The target is a UTRA domain-containing protein from Rhodobacterales.

Here is the target sequence: MRILSATVERAHYARDFGQVEAQVALLVKDSSRPVPYIRRIFTVEPARGDEPLRQRLTESATALYLARFATPPEVQFKHAA

And here is our starting minibinder: SEKELQRAYRRILERRKREWRKVAKRLGVSKERTEKILNYIARIGGGAARNNSLSAEQYDQFLAKQFKEAIRQIQ

The predicted pose of the binder on its target:
């Protein structure tokens, strides 16, 4: 799987909390489809930081997306029926 | 299942809110300000969980990161 690009969309500055809430569009290429497709990830980062905000938002969104596929849900086993 | 995951999210959020009210009190944060922080965290946590399909562990980690940052920002 590859992430070909990441674009910050719909950013909102939560002034009272010093944070930027953003939707990041990831262009993904993997074996599930013959062509790349867009996956949108919601993420929040401090408005201030050691690296540029756009970079931190795209890195955060990428990490959340990758962790989703690497970590199974931690929901308790259910099969009560 | 999705219902079990949603119940886990709610359980985690309620537990964290109880813990964080105690933490905020020890730090001298007013009850009013504490509830503003917790409401904010619940809102963005719900957004993250819904949009990103987080596991229960990822949801908990996201909330914890956001509480630490929110407390730091209002100091």

Every structure and outcome that follows is a model's prediction, plausible but never measured.

## Trial 1: Ser53→Glu

We begin with Ser53→Glu, in a binder loop where the serine only grazes the target's Arg68. For this substitution, the model expects binding to rise sharply, and the variant becomes our incumbent, the best design so far. The glutamate forms a salt bridge with target Arg39 and a backbone hydrogen bond to Arg68, while binder Tyr40 settles against target Glu21. A negative charge probably suits this arginine-rich patch.

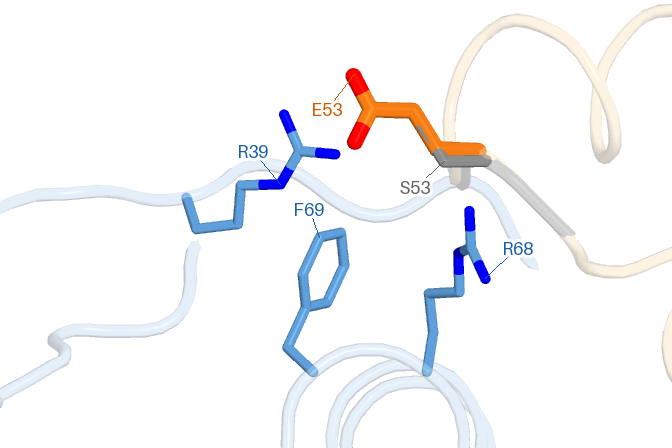
Ser53→Glu beside target Arg39, Arg68 and Phe69, with the old side chain gray, the new one orange and target residues blue. Dashes in these pictures mark polar contacts in a single prediction; the text follows the consensus of the predictions, so the two can differ.

## Trial 2: Ala48→Trp

In the binder's second helix, Ala48 rests on target Phe42. Ala48→Trp yields a much looser binder in the prediction, so we keep alanine. The tryptophan touches target Phe42 and Leu64 and hydrogen-bonds to the Phe42 backbone. Those added contacts don't explain the loss, though such a large ring may fit awkwardly here.

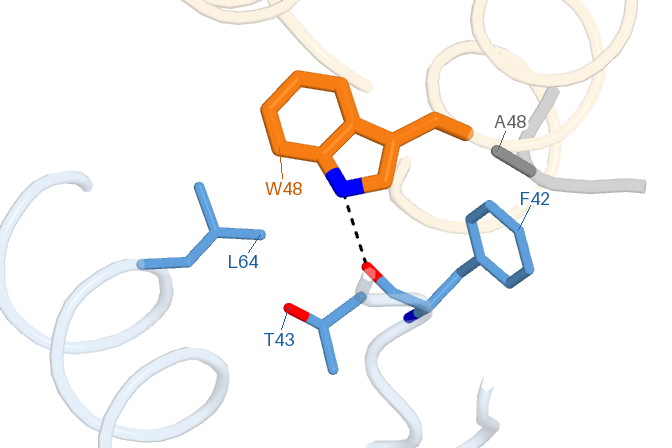
Ala48→Trp with target Phe42, Thr43 and Leu64.

## Trial 3: Asn52→Ala

One turn along, Asn52 lies against target Ile41 and Phe42 and hydrogen-bonds to the Phe42 backbone. When Asn52→Ala is introduced, predicted binding is greatly weakened. Alanine makes no lasting contact, and binder Tyr40 and Asn51 lose contacts too. The amide, which we retain, seems to hold the helix in register with the target's strand.

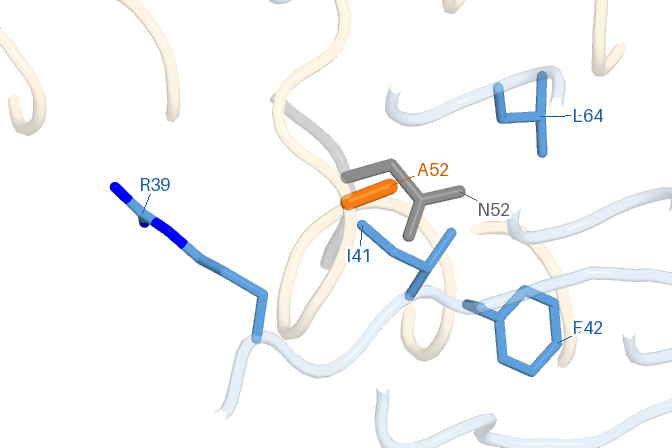
Asn52→Ala with target Arg39, Ile41, Phe42 and Leu64.

## Trial 4: Gln73→Leu

Now to the third helix, where Gln73 brushes target Phe17, Gly18 and Pro46. The binder bearing Gln73→Leu is predicted to stick far worse than the incumbent, and we set it aside. Leucine's contacts are just as faint, and binder Tyr40 stops packing against target Glu21. That hardly accounts for so large a drop.

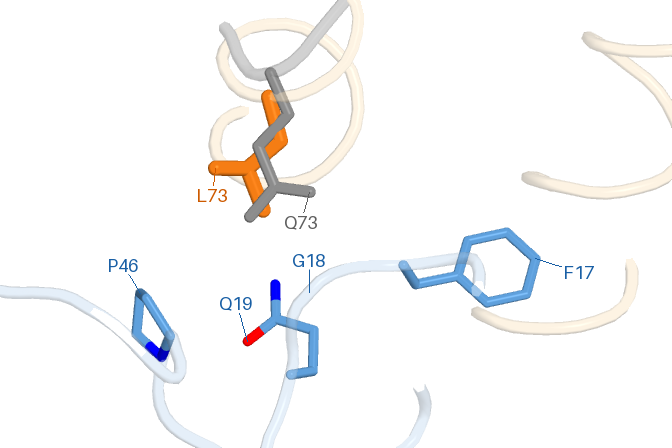
Gln73→Leu near target Phe17, Gly18, Gln19 and Pro46.

## Trial 5: Ile44→Leu

Ile44, in the second helix, sits against target Glu21, Phe42 and Val44. The Ile44→Leu change badly hurts modelled binding, so isoleucine stays. Leucine keeps Glu21 and Val44 but misses Phe42, and binder Tyr40 loses some packing. Since these side chains are isomers, the likely issue is shape: isoleucine branches closer to the backbone.

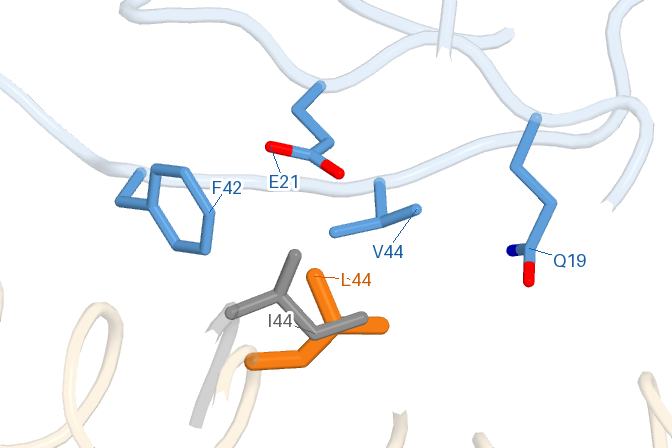
Ile44→Leu among target Gln19, Glu21, Phe42 and Val44.

## Trial 6: Gln58→Glu

From the third helix, Gln58 hydrogen-bonds to the backbone of target Leu64. The Gln58→Glu variant should, by the model, bind much less tightly, and we drop it. Glutamate gains packing and a salt bridge with target Arg68, but it cannot donate a hydrogen bond to a backbone carbonyl. Losing that bond, along with some packing by binder Tyr40, may outweigh the new charge pair.

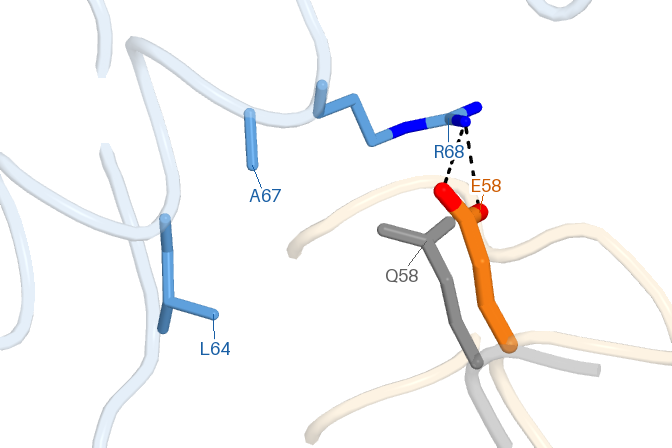
Gln58→Glu with target Leu64, Ala67 and Arg68.

## Trial 7: Asn51→Glu

Back in the second helix, Asn51 leans on target Phe42. For Asn51→Glu, the model expects binding to rise, and we carry it forward alongside Glu53. The glutamate still touches Phe42 and adds a hydrogen bond to target Gln23, plausibly thanks to its longer reach. Elsewhere, binder Ile37 meets target Phe17, and binder Asn52 gains a backbone hydrogen bond to target Arg68.

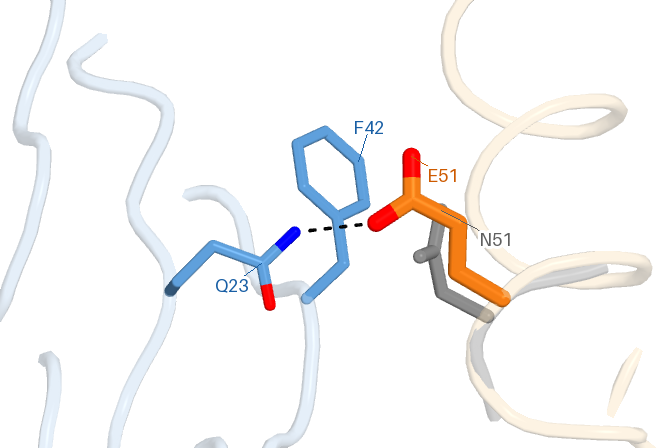
Asn51→Glu beside target Gln23 and Phe42.

## Trial 8: Lys65→Arg

Lys65, in the third helix, forms a salt bridge with target Glu45. Lys65→Arg yields a binder computed to be about equivalent to the incumbent, which stays. Arginine makes the same bridge, suggesting that either positive side chain will serve.

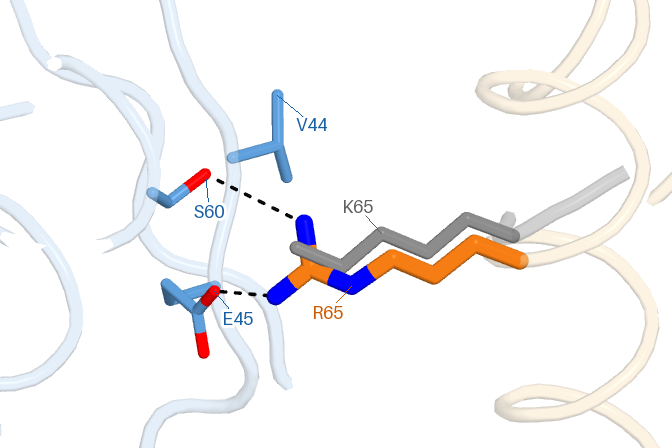
Lys65→Arg with target Val44, Glu45 and Ser60.

## Trial 9: Leu54→Phe

In the binder's loop, Leu54 scarcely reaches target Leu64. When Leu54→Phe is introduced, predicted binding is essentially unchanged, and we keep leucine. The ring does press against Leu64, but binder Gln58 loses its hydrogen bond to that residue's backbone. Perhaps the two effects cancel.

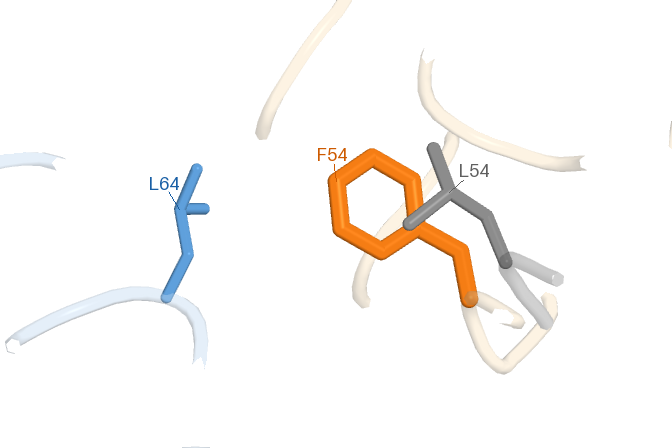
Leu54→Phe next to target Leu64.

## Trial 10: Gln73→Tyr

We return to binder Gln73, which skims target Phe17, Gly18, Gln19 and Pro46. The binder bearing Gln73→Tyr is expected to stick about as well as the incumbent, so glutamine remains. Tyrosine lies against Phe17 and Gly18, while binder Glu53 loses its backbone hydrogen bond to target Arg68. Extra packing at this edge apparently brings little net benefit.

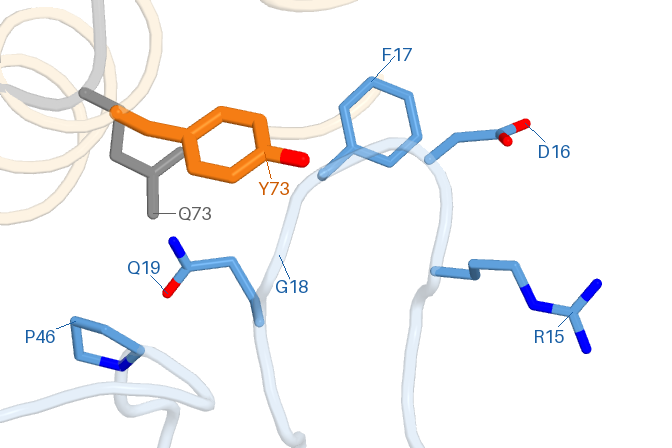
Gln73→Tyr near target Phe17, Gly18, Gln19 and Pro46.

## Trial 11: Gln66→Tyr

Also in the third helix, Gln66 has only glancing contact with target Gln19 and Val44. The Gln66→Tyr change hurts predicted binding severely, and we leave it behind. Tyrosine packs against Val44 and hydrogen-bonds to its backbone, but binder Asn52 and Gln58 lose their bonds to target Arg68 and Leu64, respectively. Accommodating the ring may shift the binder away from that target helix.

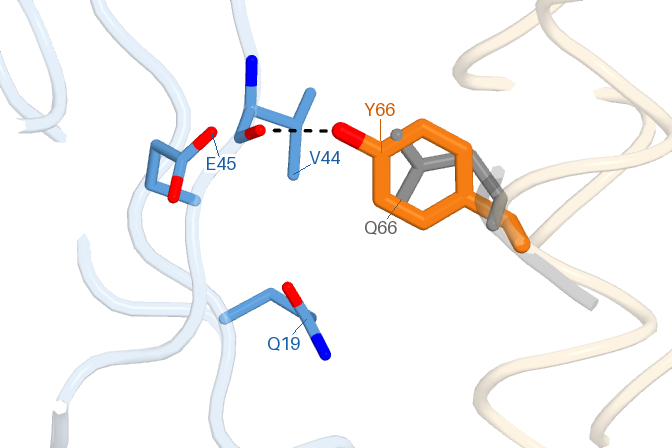
Gln66→Tyr with target Gln19, Val44 and Glu45.

## Trial 12: Tyr40→Leu

Tyr40, in the second helix, spreads across target Ala14, Phe17, Gln19 and Glu21, and hydrogen-bonds to Glu21. The Tyr40→Leu variant is predicted to bind far less tightly, so the incumbent stands. The model cannot place this variant reliably, which leaves us no new contacts to read. Leucine may be a poor substitute for a broad, flat ring.

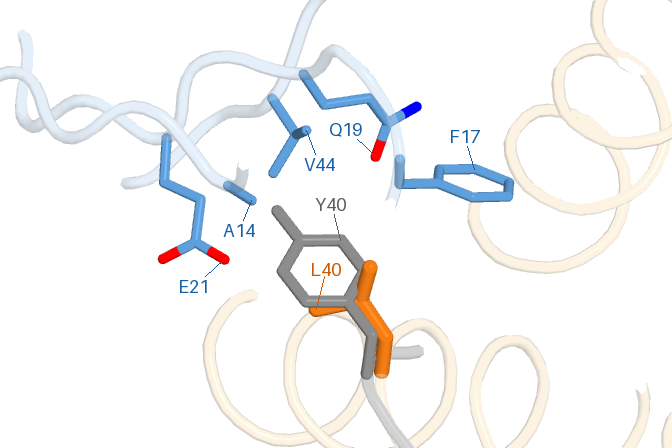
Tyr40→Leu among target Ala14, Phe17, Gln19 and Glu21.

## Trial 13: Glu53→Trp

The loop's Glu53 now forms salt bridges with target Arg39 and Arg68, plus a backbone hydrogen bond to Arg68. For Glu53→Trp, the model expects binding to fall, and glutamate stays. Tryptophan rests on target Arg68 and Val75, but that packing probably cannot repay the lost charge pairs.

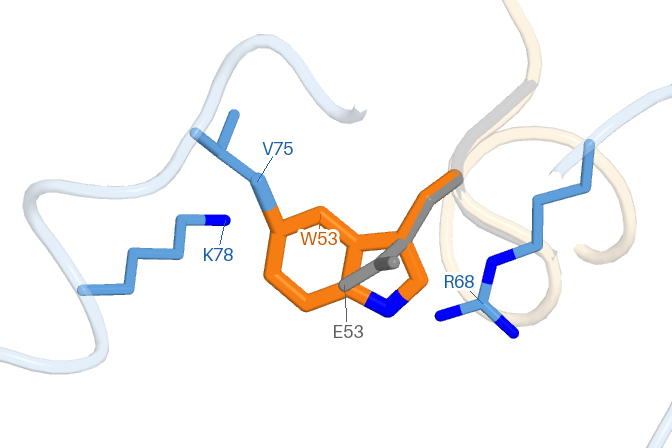
Glu53→Trp, with the old binder laid onto the new pose, near target Arg68, Val75 and Lys78.

## Trial 14: Gly47→Arg

Gly47, in the second helix, makes only slight contact with target Phe42. Gly47→Arg yields a tighter binder in the prediction, and it joins Glu51 and Glu53 in the incumbent. Both the arginine and binder Ile44 now pack against Phe42, although binder Asn52 loses its bond to target Arg68. Notice that the new charge sits near target Arg10, also positive. Better packing, and perhaps a steadier helix without glycine, seem to outweigh the repulsion.

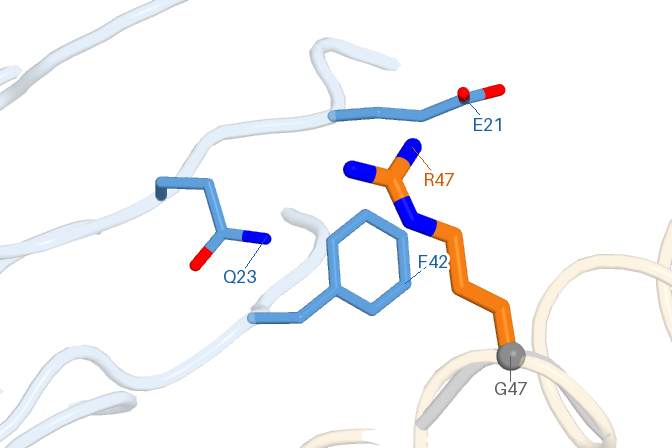
Gly47→Arg with target Glu21, Gln23 and Phe42.

## Trial 15: Tyr40→Phe

Binder Tyr40 still covers target Ala14, Phe17, Gln19 and Glu21, with its hydrogen bond to Glu21. When Tyr40→Phe removes the hydroxyl, modelled binding is essentially unchanged, and we keep tyrosine. Phenylalanine loses only Glu21, which pairs with binder Arg47 instead, while binder Arg33 and Lys36 pick up target Phe17. The ring appears to matter more than the hydroxyl.

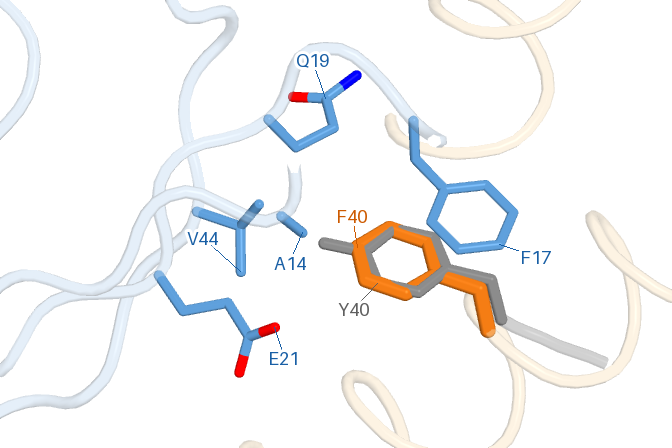
Tyr40→Phe among target Ala14, Phe17, Gln19 and Glu21.

## Trial 16: Glu53→Asp

What if we shorten binder Glu53, which bridges target Arg39 and Arg68? The binder bearing Glu53→Asp is predicted to stick about as well as the incumbent, and doesn't replace it. Aspartate bridges only Arg39, while binder Asn52 regains its backbone hydrogen bond to Arg68. A negative charge near Arg39 may be the main requirement.

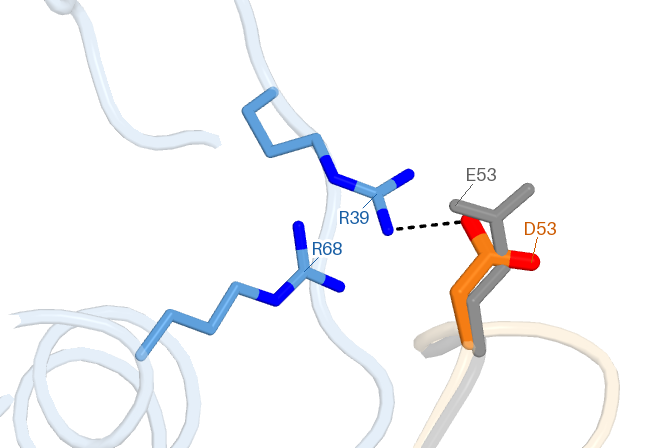
Glu53→Asp beside target Arg39 and Arg68.

## Trial 17: Tyr40→Ala

Next, Tyr40→Ala removes the binder's ring from target Ala14, Phe17, Gln19 and Glu21. This change greatly hurts computed binding, so tyrosine remains. Alanine reaches only Phe17, and binder Arg33 loses its hydrogen bond to the backbone of target Asp16. Binder Arg47 pairs with Glu21, just as it does in the phenylalanine variant, so the missing ring is the likely cause.

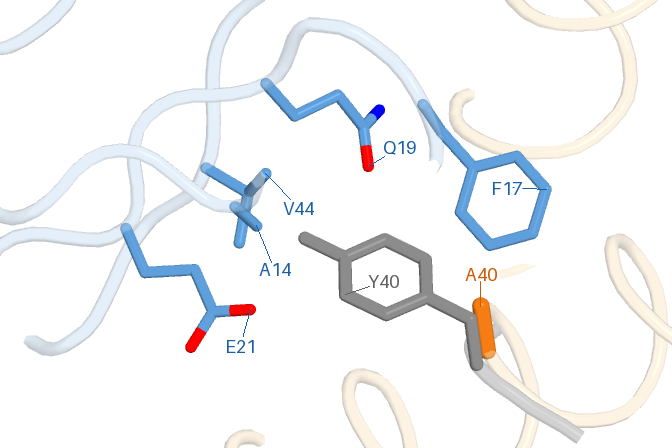
Tyr40→Ala among target Ala14, Phe17, Gln19 and Glu21.

## Trial 18: Arg72→Val

Arg72, in the third helix, has no persistent contact with the target. The Arg72→Val variant should, by the model, bind about as well as the incumbent, which we keep. Valine finds no steady partner either, so this position probably contributes little to the interface.

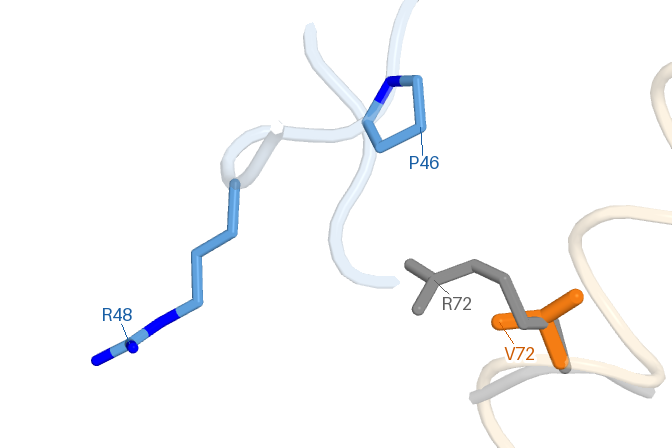
Arg72→Val with target Pro46 and Arg48.

## Trial 19: Ala70→Phe

Nearby, binder Ala70 also lacks a regular partner on the target. For Ala70→Phe, the model expects binding to hold, and the incumbent stays. The ring reaches target Phe17 and Gln19, but as with tyrosine at binder position 73, more contact along this edge seems to add little.

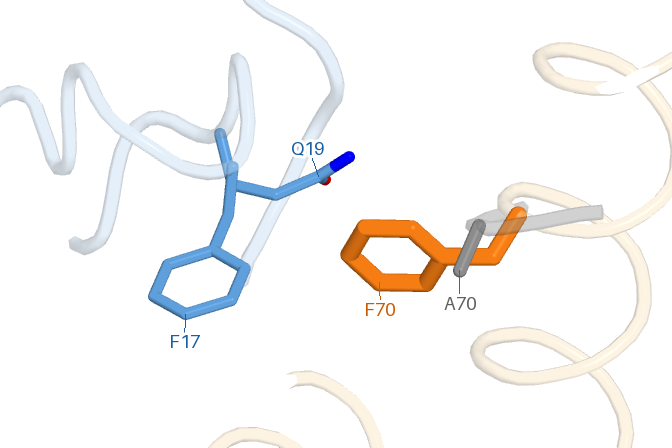
Ala70→Phe beside target Phe17 and Gln19.

## What the predictions favor

Our best design combines Gly47→Arg, Asn51→Glu and Ser53→Glu, and is predicted to bind far better than the start.

Here is its sequence: SEKELQRAYRRILERRKREWRKVAKRLGVSKERTEKILNYIARIGGRAARENELSAEQYDQFLAKQFKEAIRQIQ

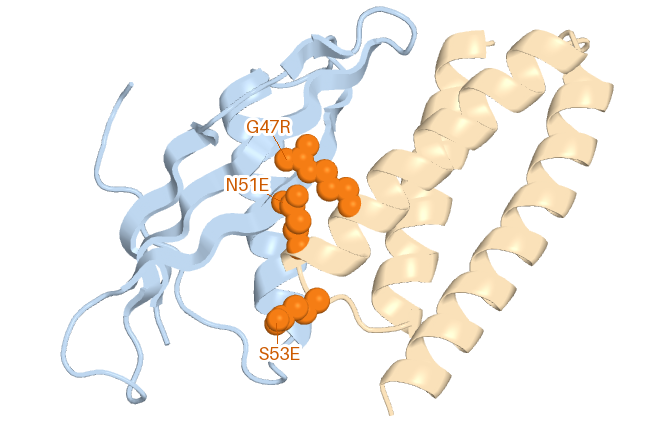
The whole final complex, with the target pale blue, the binder pale orange and the side chains that differ from the start as orange spheres.

So what does this target want? The predictions favor a second helix fitted closely to the target's strands. That means an aromatic ring at binder position 40, either tyrosine or phenylalanine, over target Ala14, Phe17 and Gln19. Around target Phe42, it means isoleucine at 44, a small alanine at 48 and asparagine at 52 to bond with the backbone. Longer side chains are favored at 47 and 51, where arginine and glutamate both touch Phe42 and the glutamate also reaches target Gln23.

Beyond that helix, the predictions favor an acid at binder position 53 facing target Arg39, and glutamine at 58 to bond with the backbone of target Leu64. At 65, lysine or arginine pairs with target Glu45.

They argue against bulky rings at binder positions 48, 53 and 66, leucine at 40, 44 or 73, alanine at 40 or 52, and glutamate at 58. Several of those substitutions make attractive new contacts, so always ask what a new contact costs the rest of the interface.